Researcher: How does a small helical binder cover a greasy, largely helical surface while satisfying the polar groups around it? The target is trafficking particle complex subunit 6B from Brachionus plicatilis.

Target: MVPDTYRFTDEIGIMKYVCKELWTSMFSKQIDNLRTNNSGIFVLQDNNFKILSQISDDPNSATTLYYVSFICGMLKGVVSNLGYPNTVTFDIKSTPCCKFQINMSSALVKSSK

Starting binder: SNLSKEDLEVAAMGQKLGEKMVKKIKEESGVNKKKVFKEFRKEFYELMDEILEMMIERAEKEN

Structure prediction before any mutation:
């Protein structure tokens, strides 16, 4: 059981872990840009997302939506089990670039305060 | 565009995978991260193949 005081150093640390270690293990590259509003919203940008480059160029195809939805779920599960309830959305303006928005604003409200 | 019921089902598959990975990392004493990530990657792509089969099966039923 994880101790009650266990947590990453901060939410930025979790996002850096996702952008580096997780992304490299899954897609053989790191996230290209990590942006934040410093209030629990993070945008992870991959300029040449492997999944999009291997399927249709149509960002609205059923295939694209299935696989990107799977990735969003994966990110949600990882971040949630690291201690931060969250929502994940995506934005694909032009393939193969994909942006994932992870919103954990509600998770930054500490229960001990 | 709008996410379908099927898209949400696929998102749930992803969520279970992500939760499982974190649980295994927490269970590994002394950090055997490379092995956990290798197993996670293998399972990830196996699930992507299952997702493709789900899409094919549903398209066939809708016709």
């Amino acid at each position: 059981m994880v101790p009650d005081t266990y947590r990453f150093t901060d939410e930025i640390g979790i996002m850096k872990y996702v952008c580096k270690e997780l992304w490299t293990s899954m897609f053989s590259k790191q996230i290209d840009n990590l942006r934040t509003n410093n209030s629990g919203i993070f945008v992870l940008q991959d300029n040449n997302f492997k999944i999009l480059s291997q399927i249709s160029d149509d960002p609205n195809s059923a295939t694209t939506l299935y696989y990107v939805s799977f990735i969003c779920g994966m990110l949600k599960g990882v971040v949630s089990n690291l201690g931060y309830p969250n929502t994940v959305t995506f934005d694909i303006k032009s393939t193969p670039c994909c942006k994932f928005q992870i919103n954990m604003s509600s998770a930054l409200v500490k229960s001990s305060k | 565009s709008n996410l379908s019921k099927e898209d949400l089902e696929v998102a749930a598959m992803g969520q279970k995978l992500g939760e499982k990975m974190v649980k295994k990392i927490k269970e590994e004493s002394g950090v055997n991260k490379k092995k956990v990530f290798k197993e996670f990657r293998k399972e990830f792509y196996e699930l992507m193949d299952e997702i493709l089969e789900m899409m094919i099966e549903r398209a066939e039923k809708e016709n």

Modeller: The binder lays two helices across target residues including Met26, Tyr66, Phe70 and Met74. Every structure and binding effect here is a computational prediction, not a measurement. Each trial swaps binder residues in the template, the best design so far.

Researcher: How does binding shift, if at all, with Gly18 to Phe and Leu52 to Val?

Modeller: Sharply downward, as predicted. Gly18 lies lightly against target Met74, Gly77 and Val78. Phe reaches target Met26, but neighbouring binder residues lose contacts, suggesting the ring crowds the helices. Val52 meets target Tyr67, which Leu only grazed.

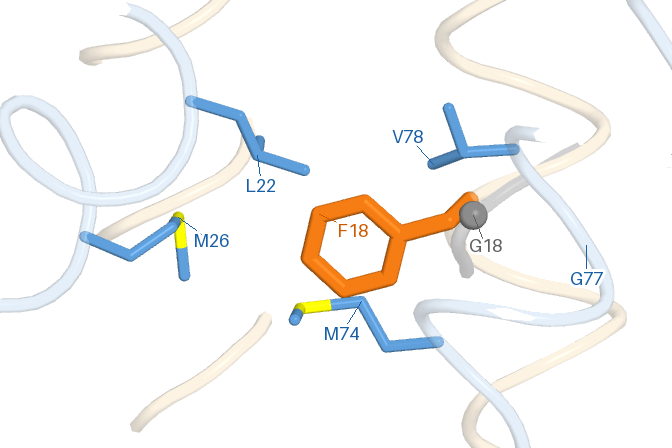
Gly18 to Phe near target Met74 and Val78, with old side chains gray, new ones orange and target residues blue. Throughout, dashed lines are the polar contacts of just the one model drawn; some don't hold up in repeat predictions, and the text doesn't count them.

Researcher: Are Leu3 to Glu, Val10 to Gly and Met13 to Phe an upgrade or a downgrade?

Modeller: A large predicted downgrade. Glu3 abandons target Phe90, and Gly10 gives up valine's hold on target Tyr66 and Phe70. Phe13 touches both rings, apparently without compensating.

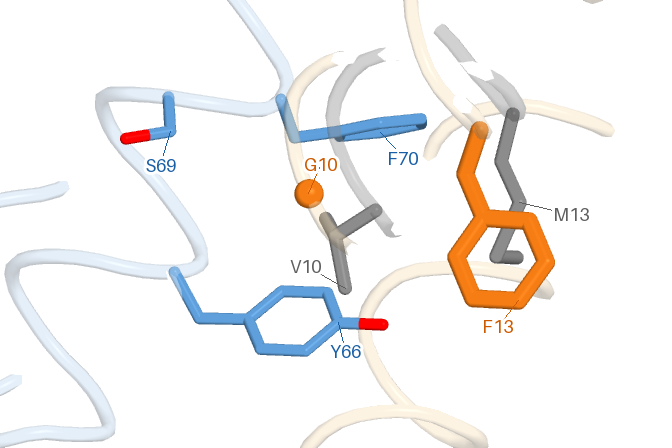
Val10 to Gly and Met13 to Phe beside target Tyr66 and Phe70.

Researcher: Would I regret ordering Gly14 to Val, Phe40 to Leu and Met48 to Ile?

Modeller: Probably; predicted binding gets much worse. Leu40 loses target Leu22 and Met26, while Ile48 loses target Ile51 and Phe70. Val14 adds bulk against that same Phe70, and the binder shifts position, perhaps pushed aside.

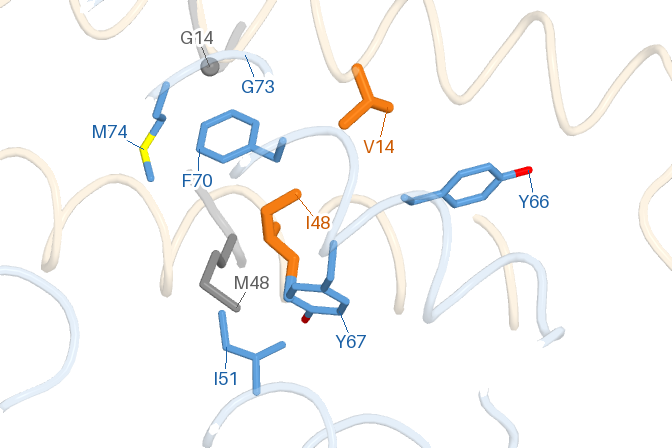
Met48 to Ile and Gly14 to Val around target Tyr67, Phe70 and Met74.

Researcher: Which way does binding move with Asp7 to Trp and Val22 to Tyr?

Modeller: Downward, in the model. Trp7 adds target Leu65, but Tyr22 loses valine's contact with target Val78, and binder Lys26 drops its hydrogen bond to target Asn81. The ring may be too large there.

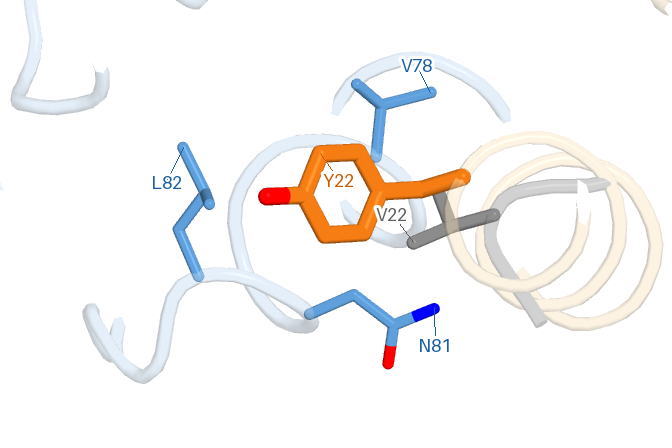
Val22 to Tyr beside target Val78, Asn81 and Leu82.

Researcher: Upgrade or downgrade for Asp7 to Glu and Val22 to Gly?

Modeller: A predicted upgrade, and the new template. Glu7 keeps target Tyr66. Gly22 sheds most of valine's contacts, yet binder Gly14 and Gly18 gain backbone hydrogen bonds to target Met74 and Val78. Less bulk may let the helix settle closer, though neither swap is tested alone.

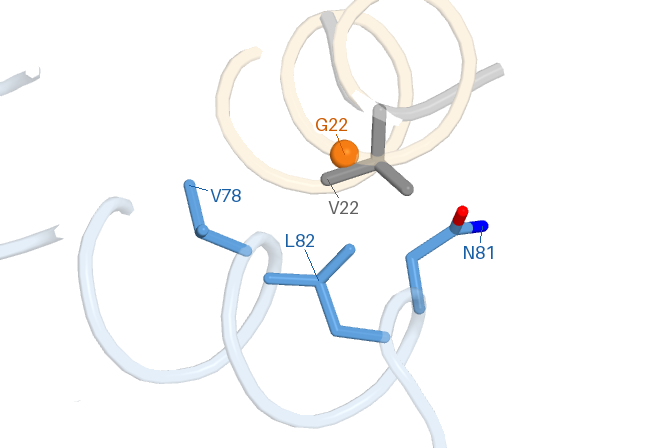
Val22 to Gly facing target Val78, Asn81 and Leu82.

Researcher: Would I regret Lys33 to Gln, Phe37 to Leu and Phe44 to Met?

Modeller: No, predicted binding improves, and all three enter the template. Gln33 hydrogen-bonds to target Tyr17, which Lys only brushed. Leu37 retains target Leu22 and Ser25. Flexible Met44 keeps target Met26, Phe27, Phe70 and Met74, releasing Ile51 and Ile71. The credit belongs to the set.

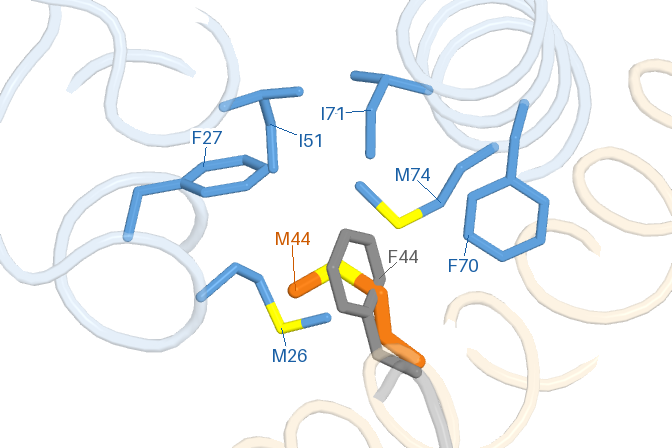
Phe44 to Met among target Met26, Phe27, Phe70 and Met74.

Researcher: Does binding shift with Ala11 to Gly, Leu37 to Phe and Ile51 to Lys?

Modeller: It falls steeply in the prediction. Position 11 stays in light contact, and Phe37 keeps leucine's partners. Lys51 loses isoleucine's contacts with target Tyr66, Tyr67 and Phe70, so a charge replacing that hydrophobic cover is the likeliest cause.

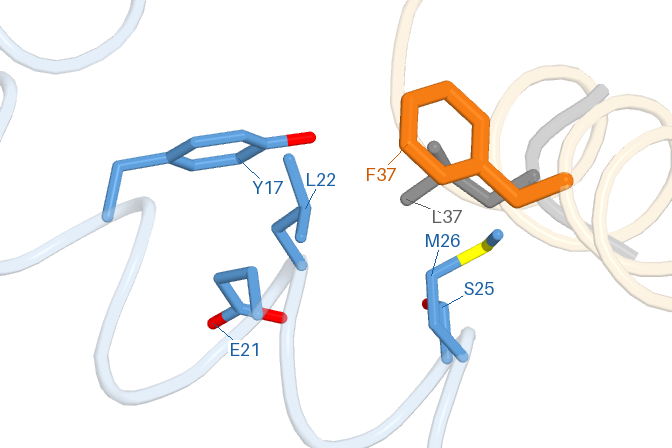
Leu37 to Phe near target Leu22 and Ser25.

Researcher: Are Lys5 to Pro, Met13 to Arg and Leu17 to Phe a step up or down?

Modeller: Neither; a predicted sideways move. Position 5 has no steady target contact either way. Arg13 loosens its contact with target Phe70 while Phe17 picks that ring up, so the two may offset each other.

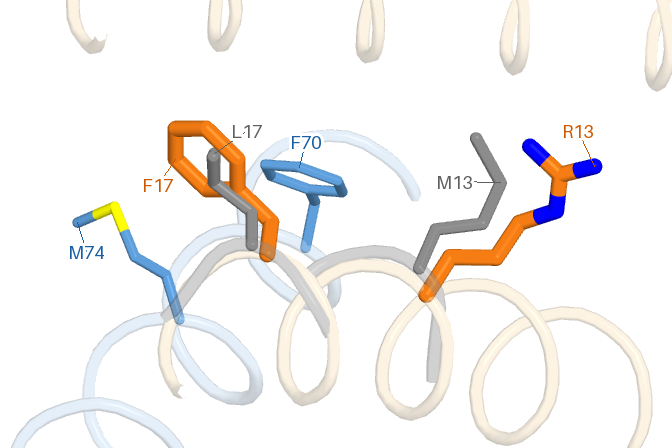
Leu17 to Phe and Met13 to Arg beside target Phe70 and Met74.

Researcher: Would I regret ordering Leu17 to Phe with Ile25 to Leu?

Modeller: Not really; predicted binding is about unchanged. Phe17 again adds target Phe70 alongside Met74, while Leu25 keeps target Phe8 but loses Tyr17. The extra aromatic contact brings no evident net benefit.

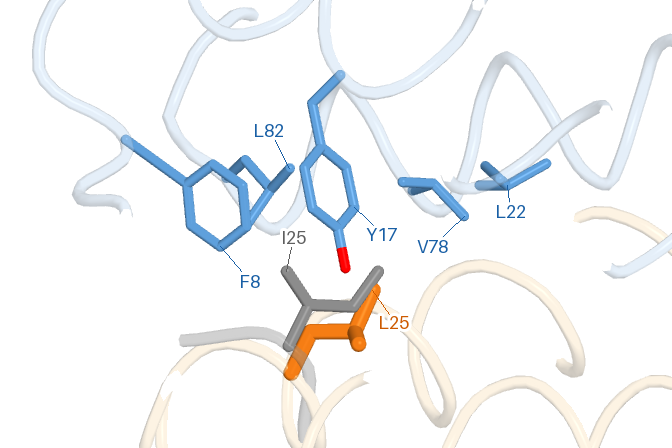
Ile25 to Leu near target Phe8 and Tyr17.

Researcher: What shift comes with Glu7 to Asp, Gln15 to Met and Leu52 to Tyr?

Modeller: Essentially none is predicted. Asp7 still meets target Tyr66, and position 52 still only skims target Tyr67. Met15 preserves glutamine's contacts, including the hydrogen bond to target Gly73, which runs between backbones and needs no polar side chain.

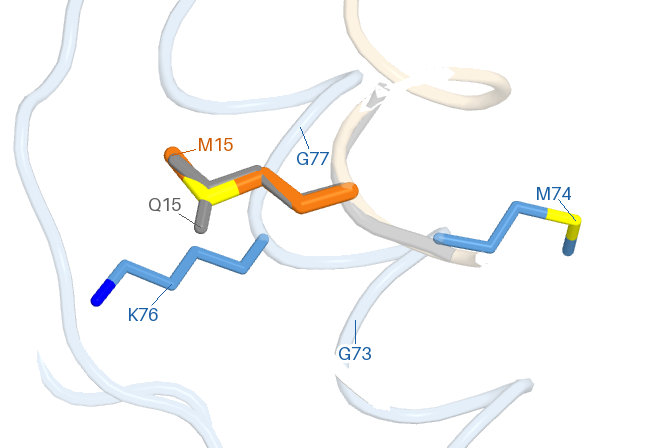
Gln15 to Met beside target Gly73 and Lys76.

Researcher: Upgrade or downgrade for Met13 to Leu, Gly14 to Leu and Met44 to Phe?

Modeller: A large downgrade, by prediction. Leu13 loses target Phe70. Leu14 meets that ring but forfeits glycine's backbone bond to target Met74, and binder Gln15 loses its bond to target Gly73. Phe44 gains target Ile71 but loses Phe27 and Phe70. As with valine, bulk at 14 may wedge the helices apart.

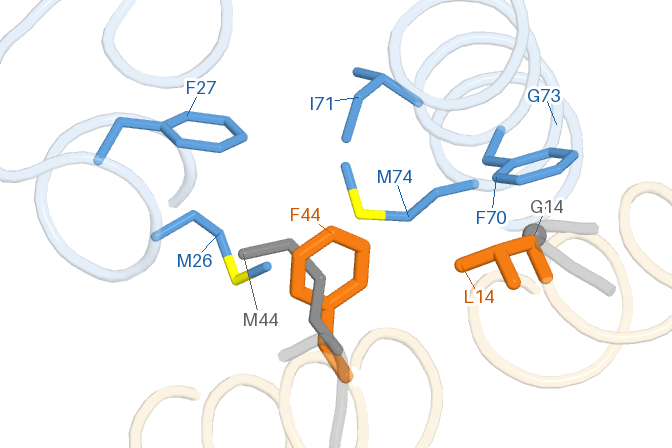
Met44 to Phe and Gly14 to Leu around target Phe70, Gly73 and Met74.

Researcher: Would I regret Glu19 to Tyr, Met44 to Phe and Leu52 to Phe?

Modeller: Not really; expected binding stays about level. Tyr19 adds target Ser80 and Asn81 contacts, and Phe52, like leucine, hardly reaches the target. Phe44 keeps methionine's partners and adds target Ile71, which suggests it was not the main problem in the previous trial.

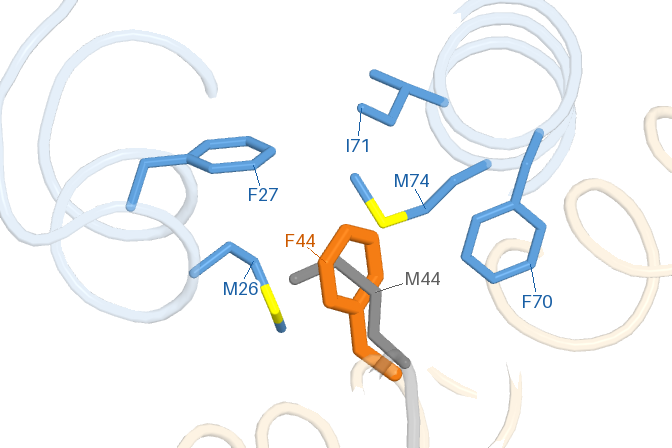
Met44 to Phe among target Phe27, Phe70, Ile71 and Met74.

Researcher: How does binding respond to Glu7 to Asp, Leu37 to Ile and Ile51 to Leu?

Modeller: It shifts downward in the model. Ile37 adds target Met26, but Asp7 loosens from target Tyr66, and Leu51 only grazes the aromatic patch that isoleucine covered. Asp7 was tolerated earlier, so side-chain shape at 51 is a plausible cause.

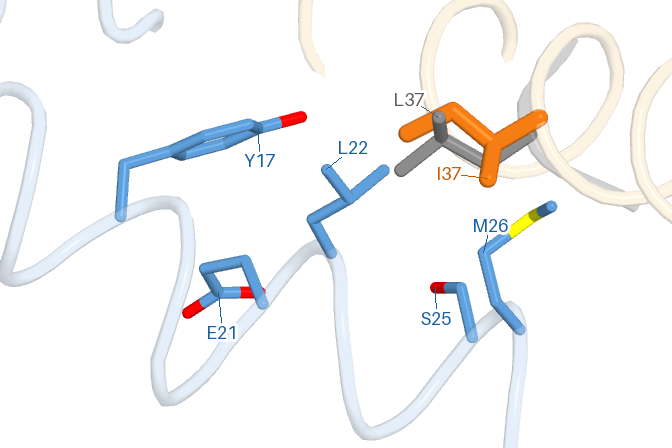
Leu37 to Ile near target Leu22, Ser25 and Met26.

Researcher: Are Lys23 to Gln, Gln33 to Leu and Arg58 to Gln an upgrade or a downgrade?

Modeller: Neither, as computed. Gln23 keeps the backbone bond to target Asn81, and position 58 remains marginal. Leu33 cannot make glutamine's hydrogen bond to target Tyr17, so that bond seems dispensable.

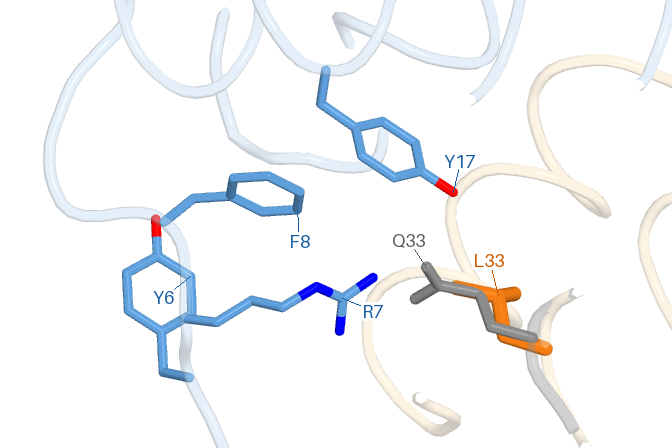
Gln33 to Leu near target Arg7 and Tyr17.

Researcher: Would I regret ordering Ile25 to Leu and Lys26 to Asp?

Modeller: Not really; predicted binding holds about steady. Leu25 keeps target Phe8 and Tyr17. Asp26 keeps target Leu82 but loses lysine's hydrogen bonds to Asn81. Water may readily replace such bonds at the rim.

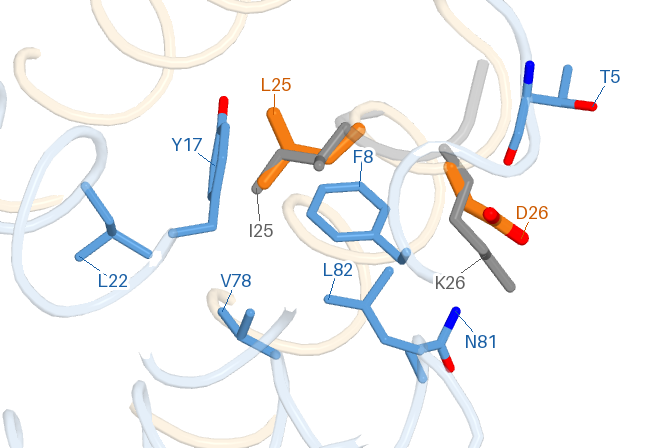
Ile25 to Leu and Lys26 to Asp near target Phe8, Tyr17, Asn81 and Leu82.

Researcher: Does binding shift with Glu7 to Leu, Gly18 to Leu and Gly30 to Tyr?

Modeller: It is predicted to drop. Leu7 and Leu18 touch more of the target, but the backbone bonds from binder positions 14 and 18 vanish, and Tyr30 loses glycine's bond to target Asp4. As with Phe, crowding at 18 is a reasonable inference.

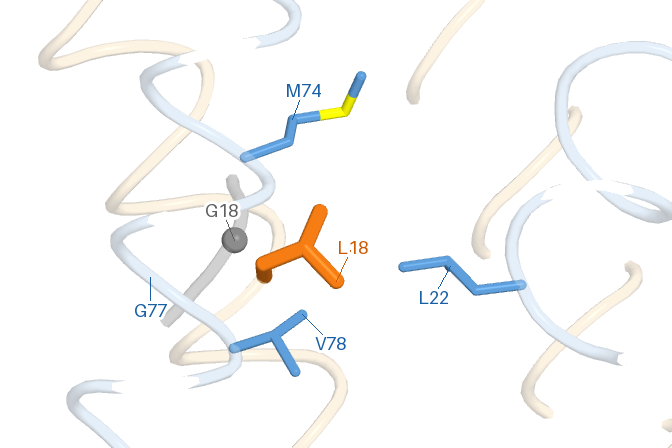
Gly18 to Leu against target Leu22, Met74, Gly77 and Val78.

Researcher: Which design comes out best, and what does this target want?

Modeller: The template carrying Glu7, Gly22, Gln33, Leu37 and Met44. It is predicted to bind better than the start, with a confidently modelled interface.

Final binder: SNLSKEELEVAAMGQKLGEKMGKKIKEESGVNQKKVLKEFRKEMYELMDEILEMMIERAEKEN

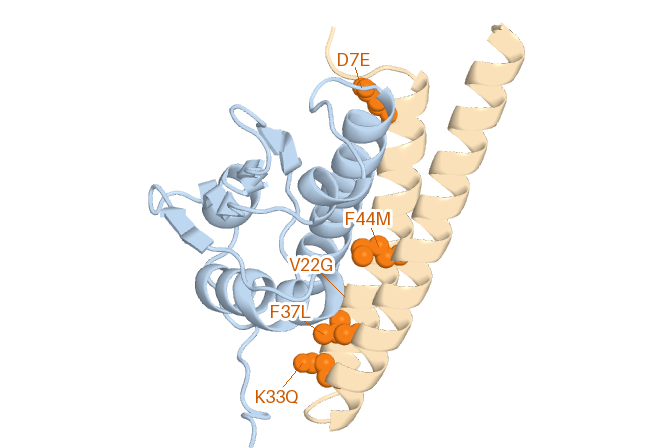
The whole final complex, target pale blue and binder pale orange, with side chains that differ from the start as orange spheres.

Modeller: The predictions favor a close-fitting first helix, with glycine at binder positions 14, 18 and 22 facing the target stretch from Gly73 to Leu82. They also favor hydrophobic cover over target Met26, Tyr66, Tyr67, Phe70 and Met74, supplied by binder Val10, Met48, Ile51 and either Met or Phe at 44. Binder positions 15, 19, 26 and 33 look more forgiving.

Since swaps always come in groups, these preferences are inferences. They argue against bulk at the three glycines, removing the side chain at 10, and putting a charge, or even leucine, at 51.